# Editing a minibinder against a BamD-like lipoprotein

The target is an outer membrane lipoprotein BamD-like domain-containing protein from unclassified Bacteroidota.

Target sequence: MKTKFLFSALSIAFFFLSCSSSSQKDMGLKKQIDNLEGKLFSQESEYNADDAKQLMDLYIRFADSLPSDSLTPEYLFKAADISMYVSDGMTTIRLLDRIMNNYSMHEKASVSLFLKAFIFDTKLNDTASAHVYYNQYIENYPDKEFNEDARNAIRNLGKTPEQLIDEFEKMNAGIE

Starting binder sequence: MSEEEKFIYKLDIIAKANIKALLKLLPPMNKDEKKKEYFKKFLERVEKDKGKYFSEEDIELLKKIYELIK

Computed backbone of the complex, before any changes:
């Protein structure tokens, strides 16, 4: 009876230690993220680029440490969102690729594909790649939110802002 | 999410990546008074944030785009 309790107690202790370590890591990084999100996104605070870069790093560190956590794909997406502002387009694409490749069933996977195409289109001036990824969005996500936006983006690939304004003004004048 | 929240989310994502890409949305916004109102609400939100995501130059560009459909 005591020997069986010893084996059960050791198994429980090992299970608790593993669970405790994972939970403690999650709580620690999540608390740091929550605190910095509160600092950056309160209505009373001013934007701080260094804090935004730190928050992006915290999201990435969370994803690296806790790849199976349910928050990880959302935190990767928040990191990608910040990276569009504070980093280059390739950093953003790498973060979006992590979401699409490792979390393909998550709700952020579809918007990540659209954003990848959009960054090739509008930041990298690579219309060939943009065309490929917009078509992949339309094929893979025909009923998702950005379907019409992807189709519209294909129709307008390679147009300058001046061309877009000119075409819009002609459309208004001709229709009216 | 409401239709308003969905549309403002699209505007936010597109504008953060490239504000001039909003020019691609001019035709659908011009034909829909609700979408014009949503763009106005997006602008009000951006102005309240005072440079958290958008500089003063960015906000002026957003206003110029809004004037095309106003």
């Amino acid at each position: 009876m005591k020997t069986k309790f010893l084996f059960s107690a050791l198994s429980i202790a090992f299970f608790f230690l593993s669970c405790s370590s994972s939970s403690q890591k999650d709580m620690g990084l999540k608390k740091q993220i929550d605190n910095l999100e509160g600092k950056l996104f309160s209505q009373e605070s001013e934007y701080n680029a260094d804090d935004a870069k730190q928050l992006m790093d915290l999201y990435i560190r969370f994803a690296d440490s806790l790849p199976s956590d349910s928050l990880t794909p959302e935190y990767l997406f928040k990191a990608a969102d910040i990276s569009m502002y504070v980093s280059d387009g390739m950093t953003t694409i790498r973060l979006l690729d992590r979401i699409m490749n490792n979390y393909s069933m998550h709700e952020k996977a579809s918007v990540s594909l659209f954003l990848k195409a959009f960054i090739f289109d509008t930041k990298l001036n690579d219309t060939a790649s943009a065309h490929v990824y917009y078509n992949q969005y339309i094929e893979n996500y025909p009923d998702k939110e950005f379907n019409e936006d992807a189709r519209n983006a294909i129709r307008n690939l390679g147009k300058t802002p001046e061309q877009l304004i000119d075409e819009f003004e002609k459309m208004n004048a001709g229709i009216e | 999410m409401s239709e308003e929240e969905k549309f403002i989310y699209k505007l936010d994502i597109i504008a953060k990546a490239n504000i001039k890409a909003l020019l691609k949305l001019l035709p659908p916004m011009n034909k829909d008074e609700k979408k014009k109102e949503y763009f106005k609400k997006f602008l009000e939100r951006v102005e309240k944030d005072k440079g958290k995501y958008f500089s003063e130059e960015d906000i002026e560009l957003l206003k110029k785009i809004y004037e095309l459909i106003k």

All structures here, and the effect of every edit, are computed predictions rather than measurements.

## Helix 2 and the target surface around Phe168

The first mutant, L26A in the binder's second helix, ranks far worse than the starting design. Leu26 lies against the target's Phe168, and alanine still touches that ring, but probably buries much less of it. The binder's Lys24 also loses a backbone hydrogen bond to target Asn152.

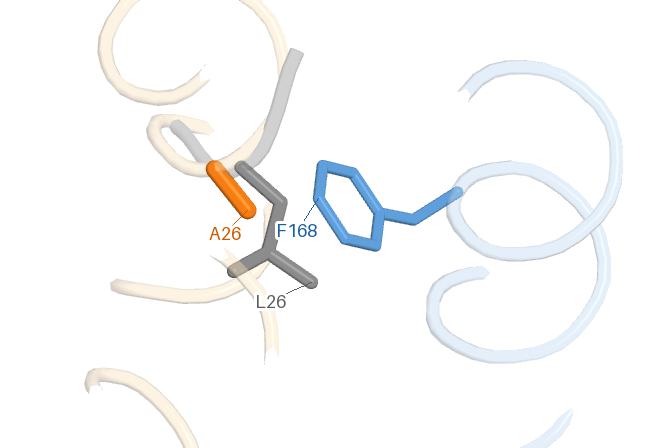
L26A beside target Phe168, with the old side chain in gray, the new one in orange and target residues in blue. Here and below, any dashes link polar atoms that lie close in one sampled model; the text follows the consensus of the predictions, so the two can differ.

With N30D, a turn further along, computed binding goes down. The binder's Asn30 rests on target Phe168 and hydrogen-bonds to target Asn172. Aspartate keeps the packing but loses the bond, perhaps because a carboxylate cannot donate a hydrogen bond as an amide can.

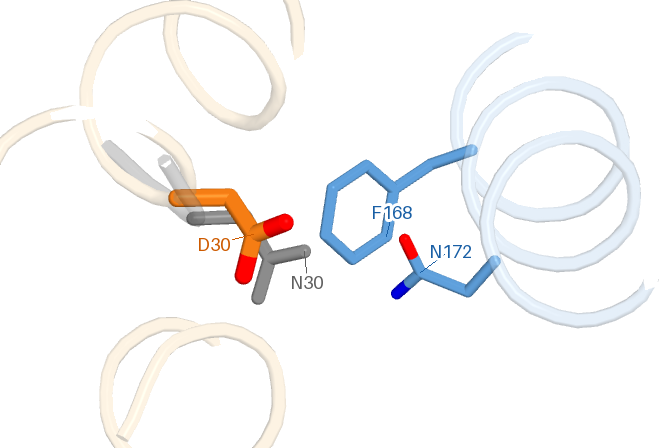
N30D with target Phe168 and Asn172.

Combining K24L and L25P is predicted to destabilize the complex severely. The binder's Lys24 forms a salt bridge with target Asp121 and lies along Asn156 and Leu164, while its neighbour Leu25 only grazes the target. The mutant cannot be placed reliably, so its contacts are unknown. Removing a charge pair and putting proline in a helix are both plausible causes.

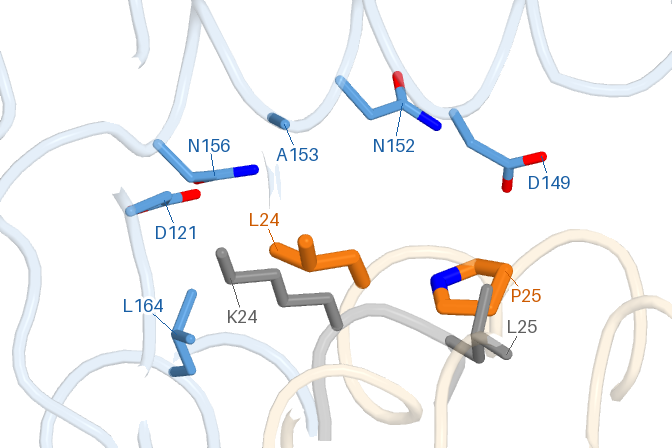
K24L and L25P with target Asp121, Asp149, Asn152, Asn156 and Leu164.

The mutant pairing I14L in helix 1 with L26I ranks worse. Leu14 extends its reach from target Phe118 to Phe114 and Phe146, but Ile26 loses steady contact with target Phe168. Isoleucine branches closer to the backbone than leucine and may fit that ring poorly, though either edit could be responsible. The starting design remains the best so far.

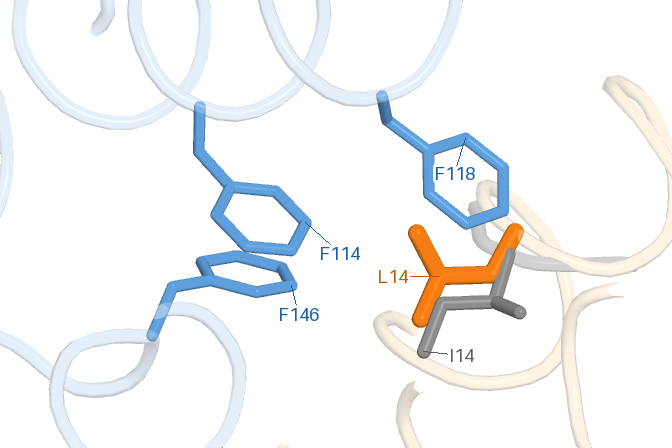
I14L among target Phe114, Phe118 and Phe146.

## Helix 1 and the region around the binder's Lys52

K6L, in helix 1, is expected to enhance affinity and is carried forward. The binder's Lys6 hardly reaches target Glu145, whereas leucine settles against it. Lysine looks like the natural partner for glutamate, but it makes no salt bridge here. Leucine may do more by covering the glutamate's methylene groups and favoring the helix.

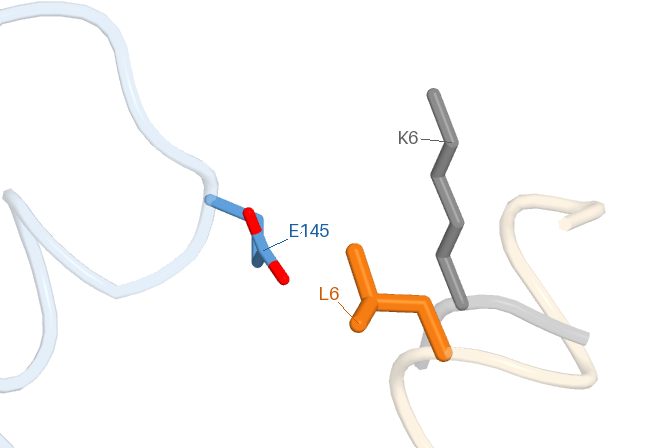
K6L next to target Glu145.

Adding the loop edits K50Y and K52H sends computed binding sharply down. Binder position 50 has no lasting target contact either way. Lys52 hydrogen-bonds to the backbone of target Gln43 and leans on Glu46 and Tyr47, while histidine instead meets target Phe41 and the backbone of Ser42. The binder also shifts, and its Tyr9 leaves target Phe146. That rearrangement may explain the drop, but it cannot be assigned to one edit.

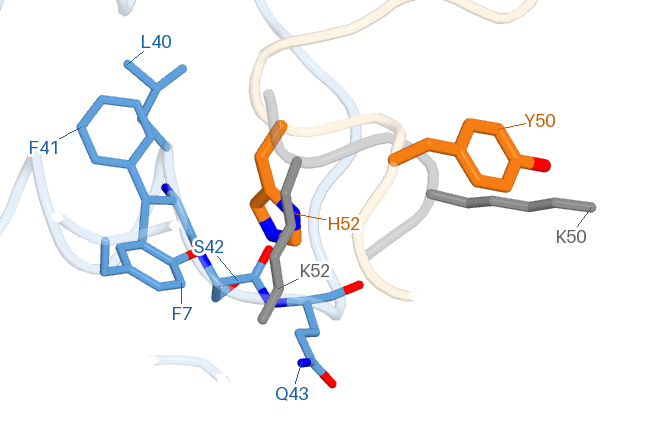
K52H and K50Y, with the old binder laid onto the new pose, near target Leu40, Phe41, Ser42 and Gln43.

I14K ranks worse than the best design so far. The binder's Ile14 sits on target Phe118, and lysine keeps that contact while adding Phe114 and a salt bridge to Asp149. However, binder Lys20 leaves target Pro161, and binder Asn30 loses its bond to target Asn172. The local gain seems to come at a cost along helix 2.

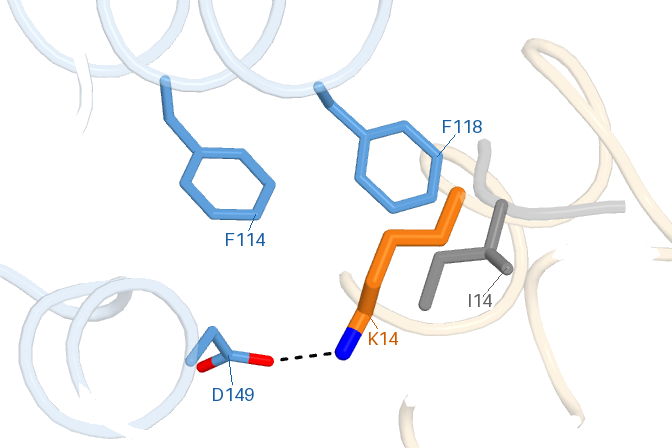
I14K with target Phe114, Phe118 and Asp149.

D49N, in helix 3, is expected to reduce affinity. Neither side chain touches the target consistently, yet the binder's Lys24 loses its contacts with target Asn152 and Leu164. Removing the charge may act indirectly, through the binder's own shape.

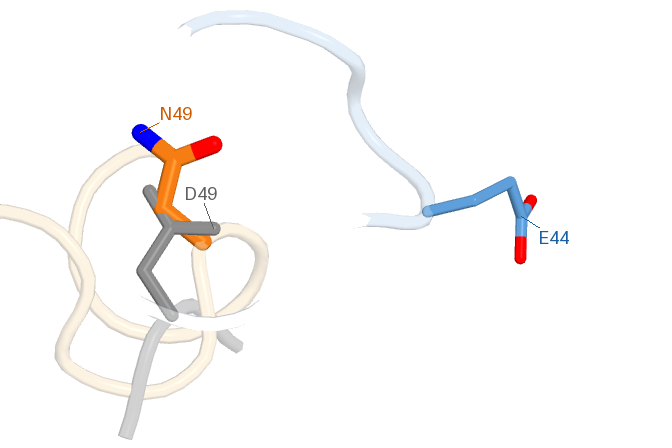
D49N and target Glu44.

## Helix 2 and the binder's neighbouring helices

Computed binding goes up with K24R, which joins K6L in the best design so far. Arginine keeps lysine's partners on the target: the salt bridge to Asp121, the backbone hydrogen bond to Asn152, and packing against Asn156 and Leu164. Binder Ala17 also regains a backbone hydrogen bond to target Lys123, lost with K6L. The broad guanidinium group plausibly fills this site better while preserving the charge.

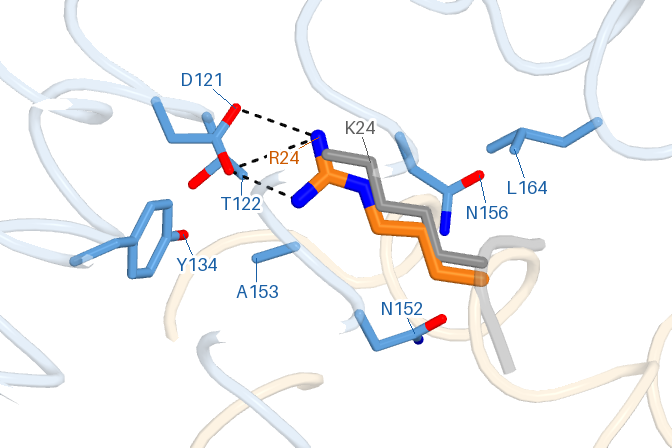
K24R surrounded by target residues including Asp121, Asn152, Asn156 and Leu164.

K64E, a charge reversal in helix 4, ranks far worse. Neither lysine nor glutamate holds a target contact here, so nothing local explains the result. The binder's Arg24 does lose touch with target Asn152 and Leu164, which suggests an effect on how helix 2 is seated.

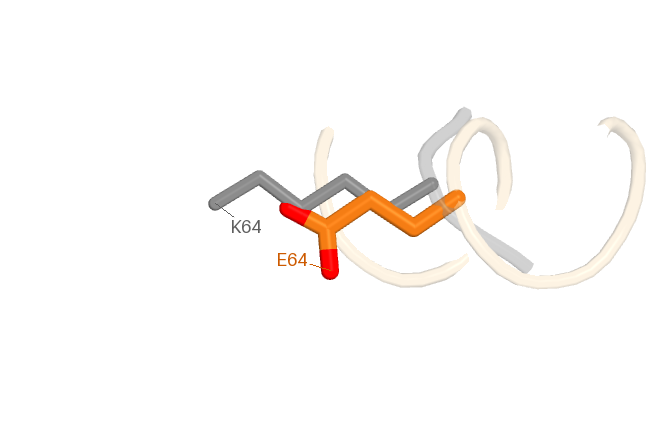
K64E, with no target residue near enough to draw.

L26A, now on the background of K6L and K24R, is predicted to destabilize the complex, though less dramatically than before. Alanine again keeps contact with target Phe168, and binder Leu68 also reaches the ring. That extra contact apparently cannot replace a full leucine at position 26.

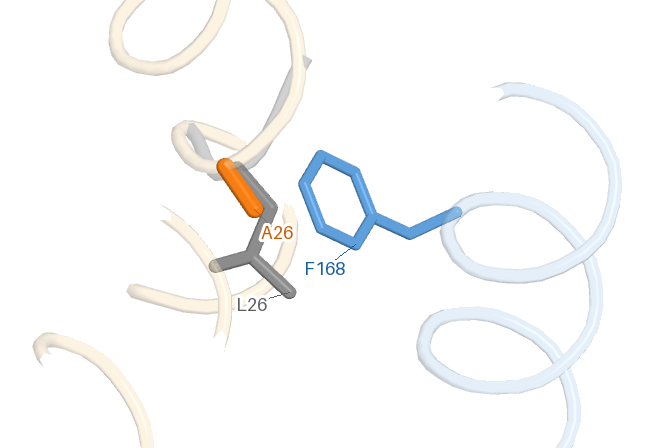
L26A against target Phe168.

With P27Q, also in helix 2, computed binding falls. The binder's Pro27 touches both Phe168 and Met171 on the target, while glutamine keeps only Met171. Proline is often unwelcome in a helix, but here its compact, nonpolar ring seems to suit the hydrophobic surface better than a flexible amide.

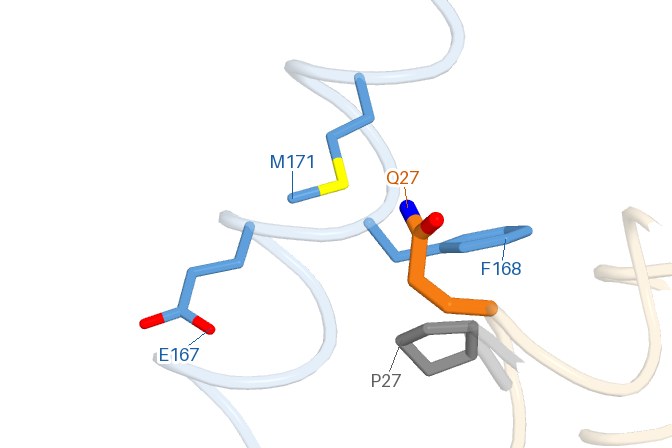
P27Q with target Glu167, Phe168 and Met171.

I14K, this time with Arg24 in place, ranks far worse. Lysine again contacts target Phe114 and Phe118 and pairs with Asp149. Meanwhile the binder's Lys20, Arg24 and Pro27 lose their contacts with target Pro161, Asn152 and Phe168, respectively. As before, the new salt bridge may not be worth the disturbance to helix 2.

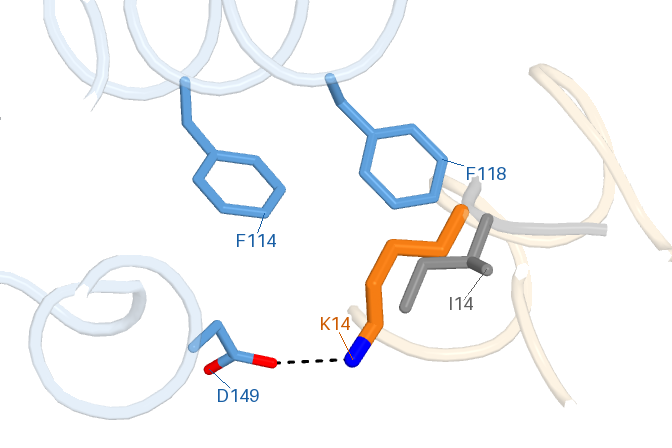
I14K beside target Phe114, Phe118 and Asp149.

Together, I19V in helix 2 and D58E in helix 4 are expected to reduce affinity greatly. Binder position 19 makes no steady target contact, and position 58 only brushes target Tyr85, before and after. The binder's Arg24 loses its bond to target Asn152, but the contacts otherwise do little to explain so large a drop.

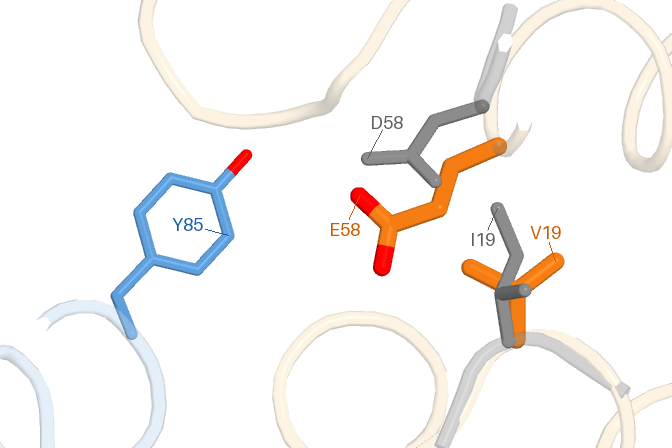
D58E and I19V with target Tyr85.

The mutant combining I14K with P28E ranks better, and both edits are kept. Lys14 lies against target Phe114, Phe118 and Asp149, forming the salt bridge to the last. Glu28 lightly touches target Asn152, where proline had no steady contact, and this time helix 2 keeps its contacts.

Since I14K alone ranks far worse on the same background, P28E makes the difference. Replacing this proline may relax helix 2 enough to accommodate Lys14. P28E is never tested alone, however, so whether the lysine adds anything is unknown.

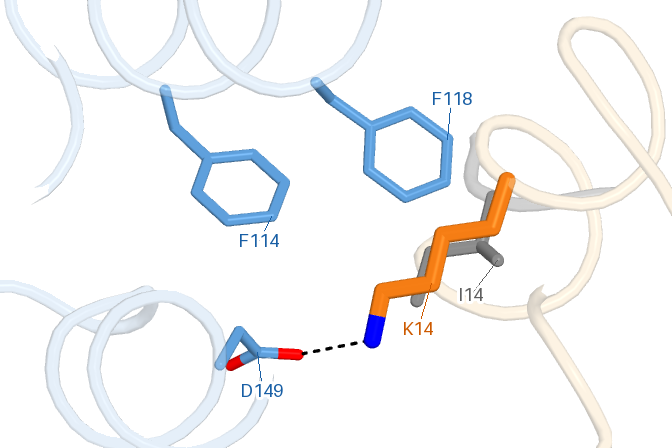
I14K in the mutant that also carries P28E, with target Phe114, Phe118 and Asp149.

## The binder's Lys52 loop and the end of helix 1

K52Q leaves computed binding about the same and is not kept. In the best design so far, Lys52 hydrogen-bonds to target Ser45 and rests against Glu46 and Tyr47, whereas glutamine merely skims Tyr47. These loop contacts therefore seem to contribute little, perhaps because water competes well for the polar groups.

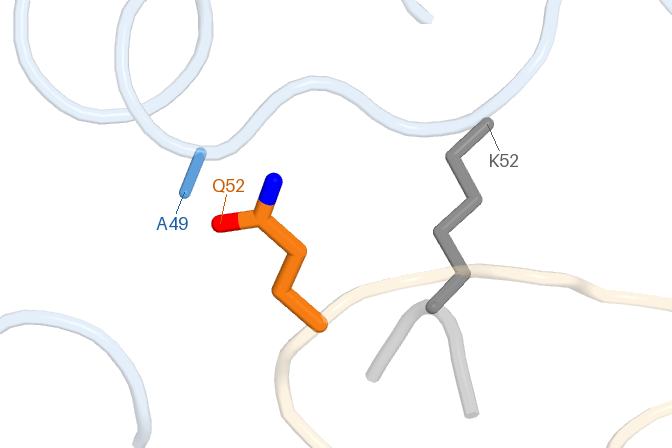
K52Q, with the old binder laid onto the new pose, and target Ala49.

A17L, at the end of helix 1, ranks about level with the best design so far, so alanine stays. The binder's Ala17 touches target Phe118, and leucine reaches Met84 and Ile119 as well. There appears to be room for a larger side chain, but filling it brings no clear predicted gain.

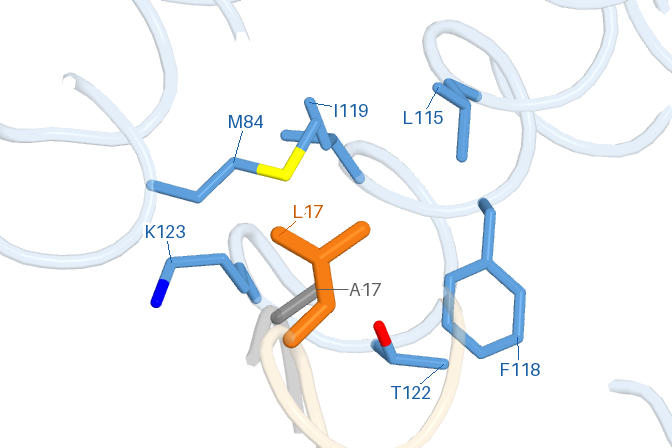
A17L among target residues including Met84, Leu115, Phe118 and Ile119.

## What this target wants from a binder

The best design overall carries K6L, I14K, K24R and P28E. It ranks far better than the start, and its interface is predicted with confidence.

Final binder sequence: MSEEELFIYKLDIKAKANIKALLRLLPEMNKDEKKKEYFKKFLERVEKDKGKYFSEEDIELLKKIYELIK

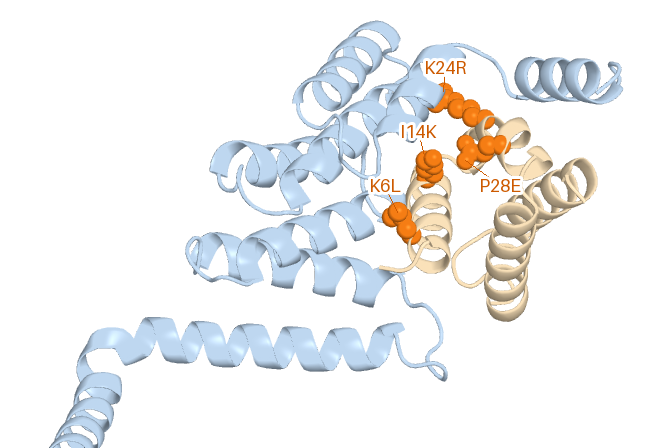
The final complex, with the target in pale blue, the binder in pale orange and the side chains that differ from the start as orange spheres.

Two binder helices carry most of the modelled interface. On helix 1, the predictions favor leucine over lysine at position 6, against target Glu145. The binder's Tyr9, Ile13 and Ala17 cover a hydrophobic patch formed by target Leu115, Phe118 and Phe146, while its Lys10 and Lys16 pair with target Asp149 and Asp81. Of those five binder positions, only 17 is tested, and it accepts alanine or leucine. At position 14, lysine is favored only alongside Glu28, and isoleucine ranks better while Pro28 remains.

On helix 2, the predictions favor a long, positive side chain at position 24, with arginine ahead of lysine, facing target Asp121. They also favor Leu26 and Pro27 against target Phe168, and an amide at position 30 that can bond to target Asn172. The binder's loop position 52 tolerates lysine or glutamine.

The predictions argue against shrinking the binder's Leu26, replacing Pro27 with glutamine, or making position 30 acidic, and against the pairs K24L with L25P, I14L with L26I, K50Y with K52H, and I19V with D58E. Positions away from the interface deserve care too, since altering the charge of binder Asp49 or Lys64 lowers computed binding. Here, a new contact is best judged by whether helix 2 keeps its own.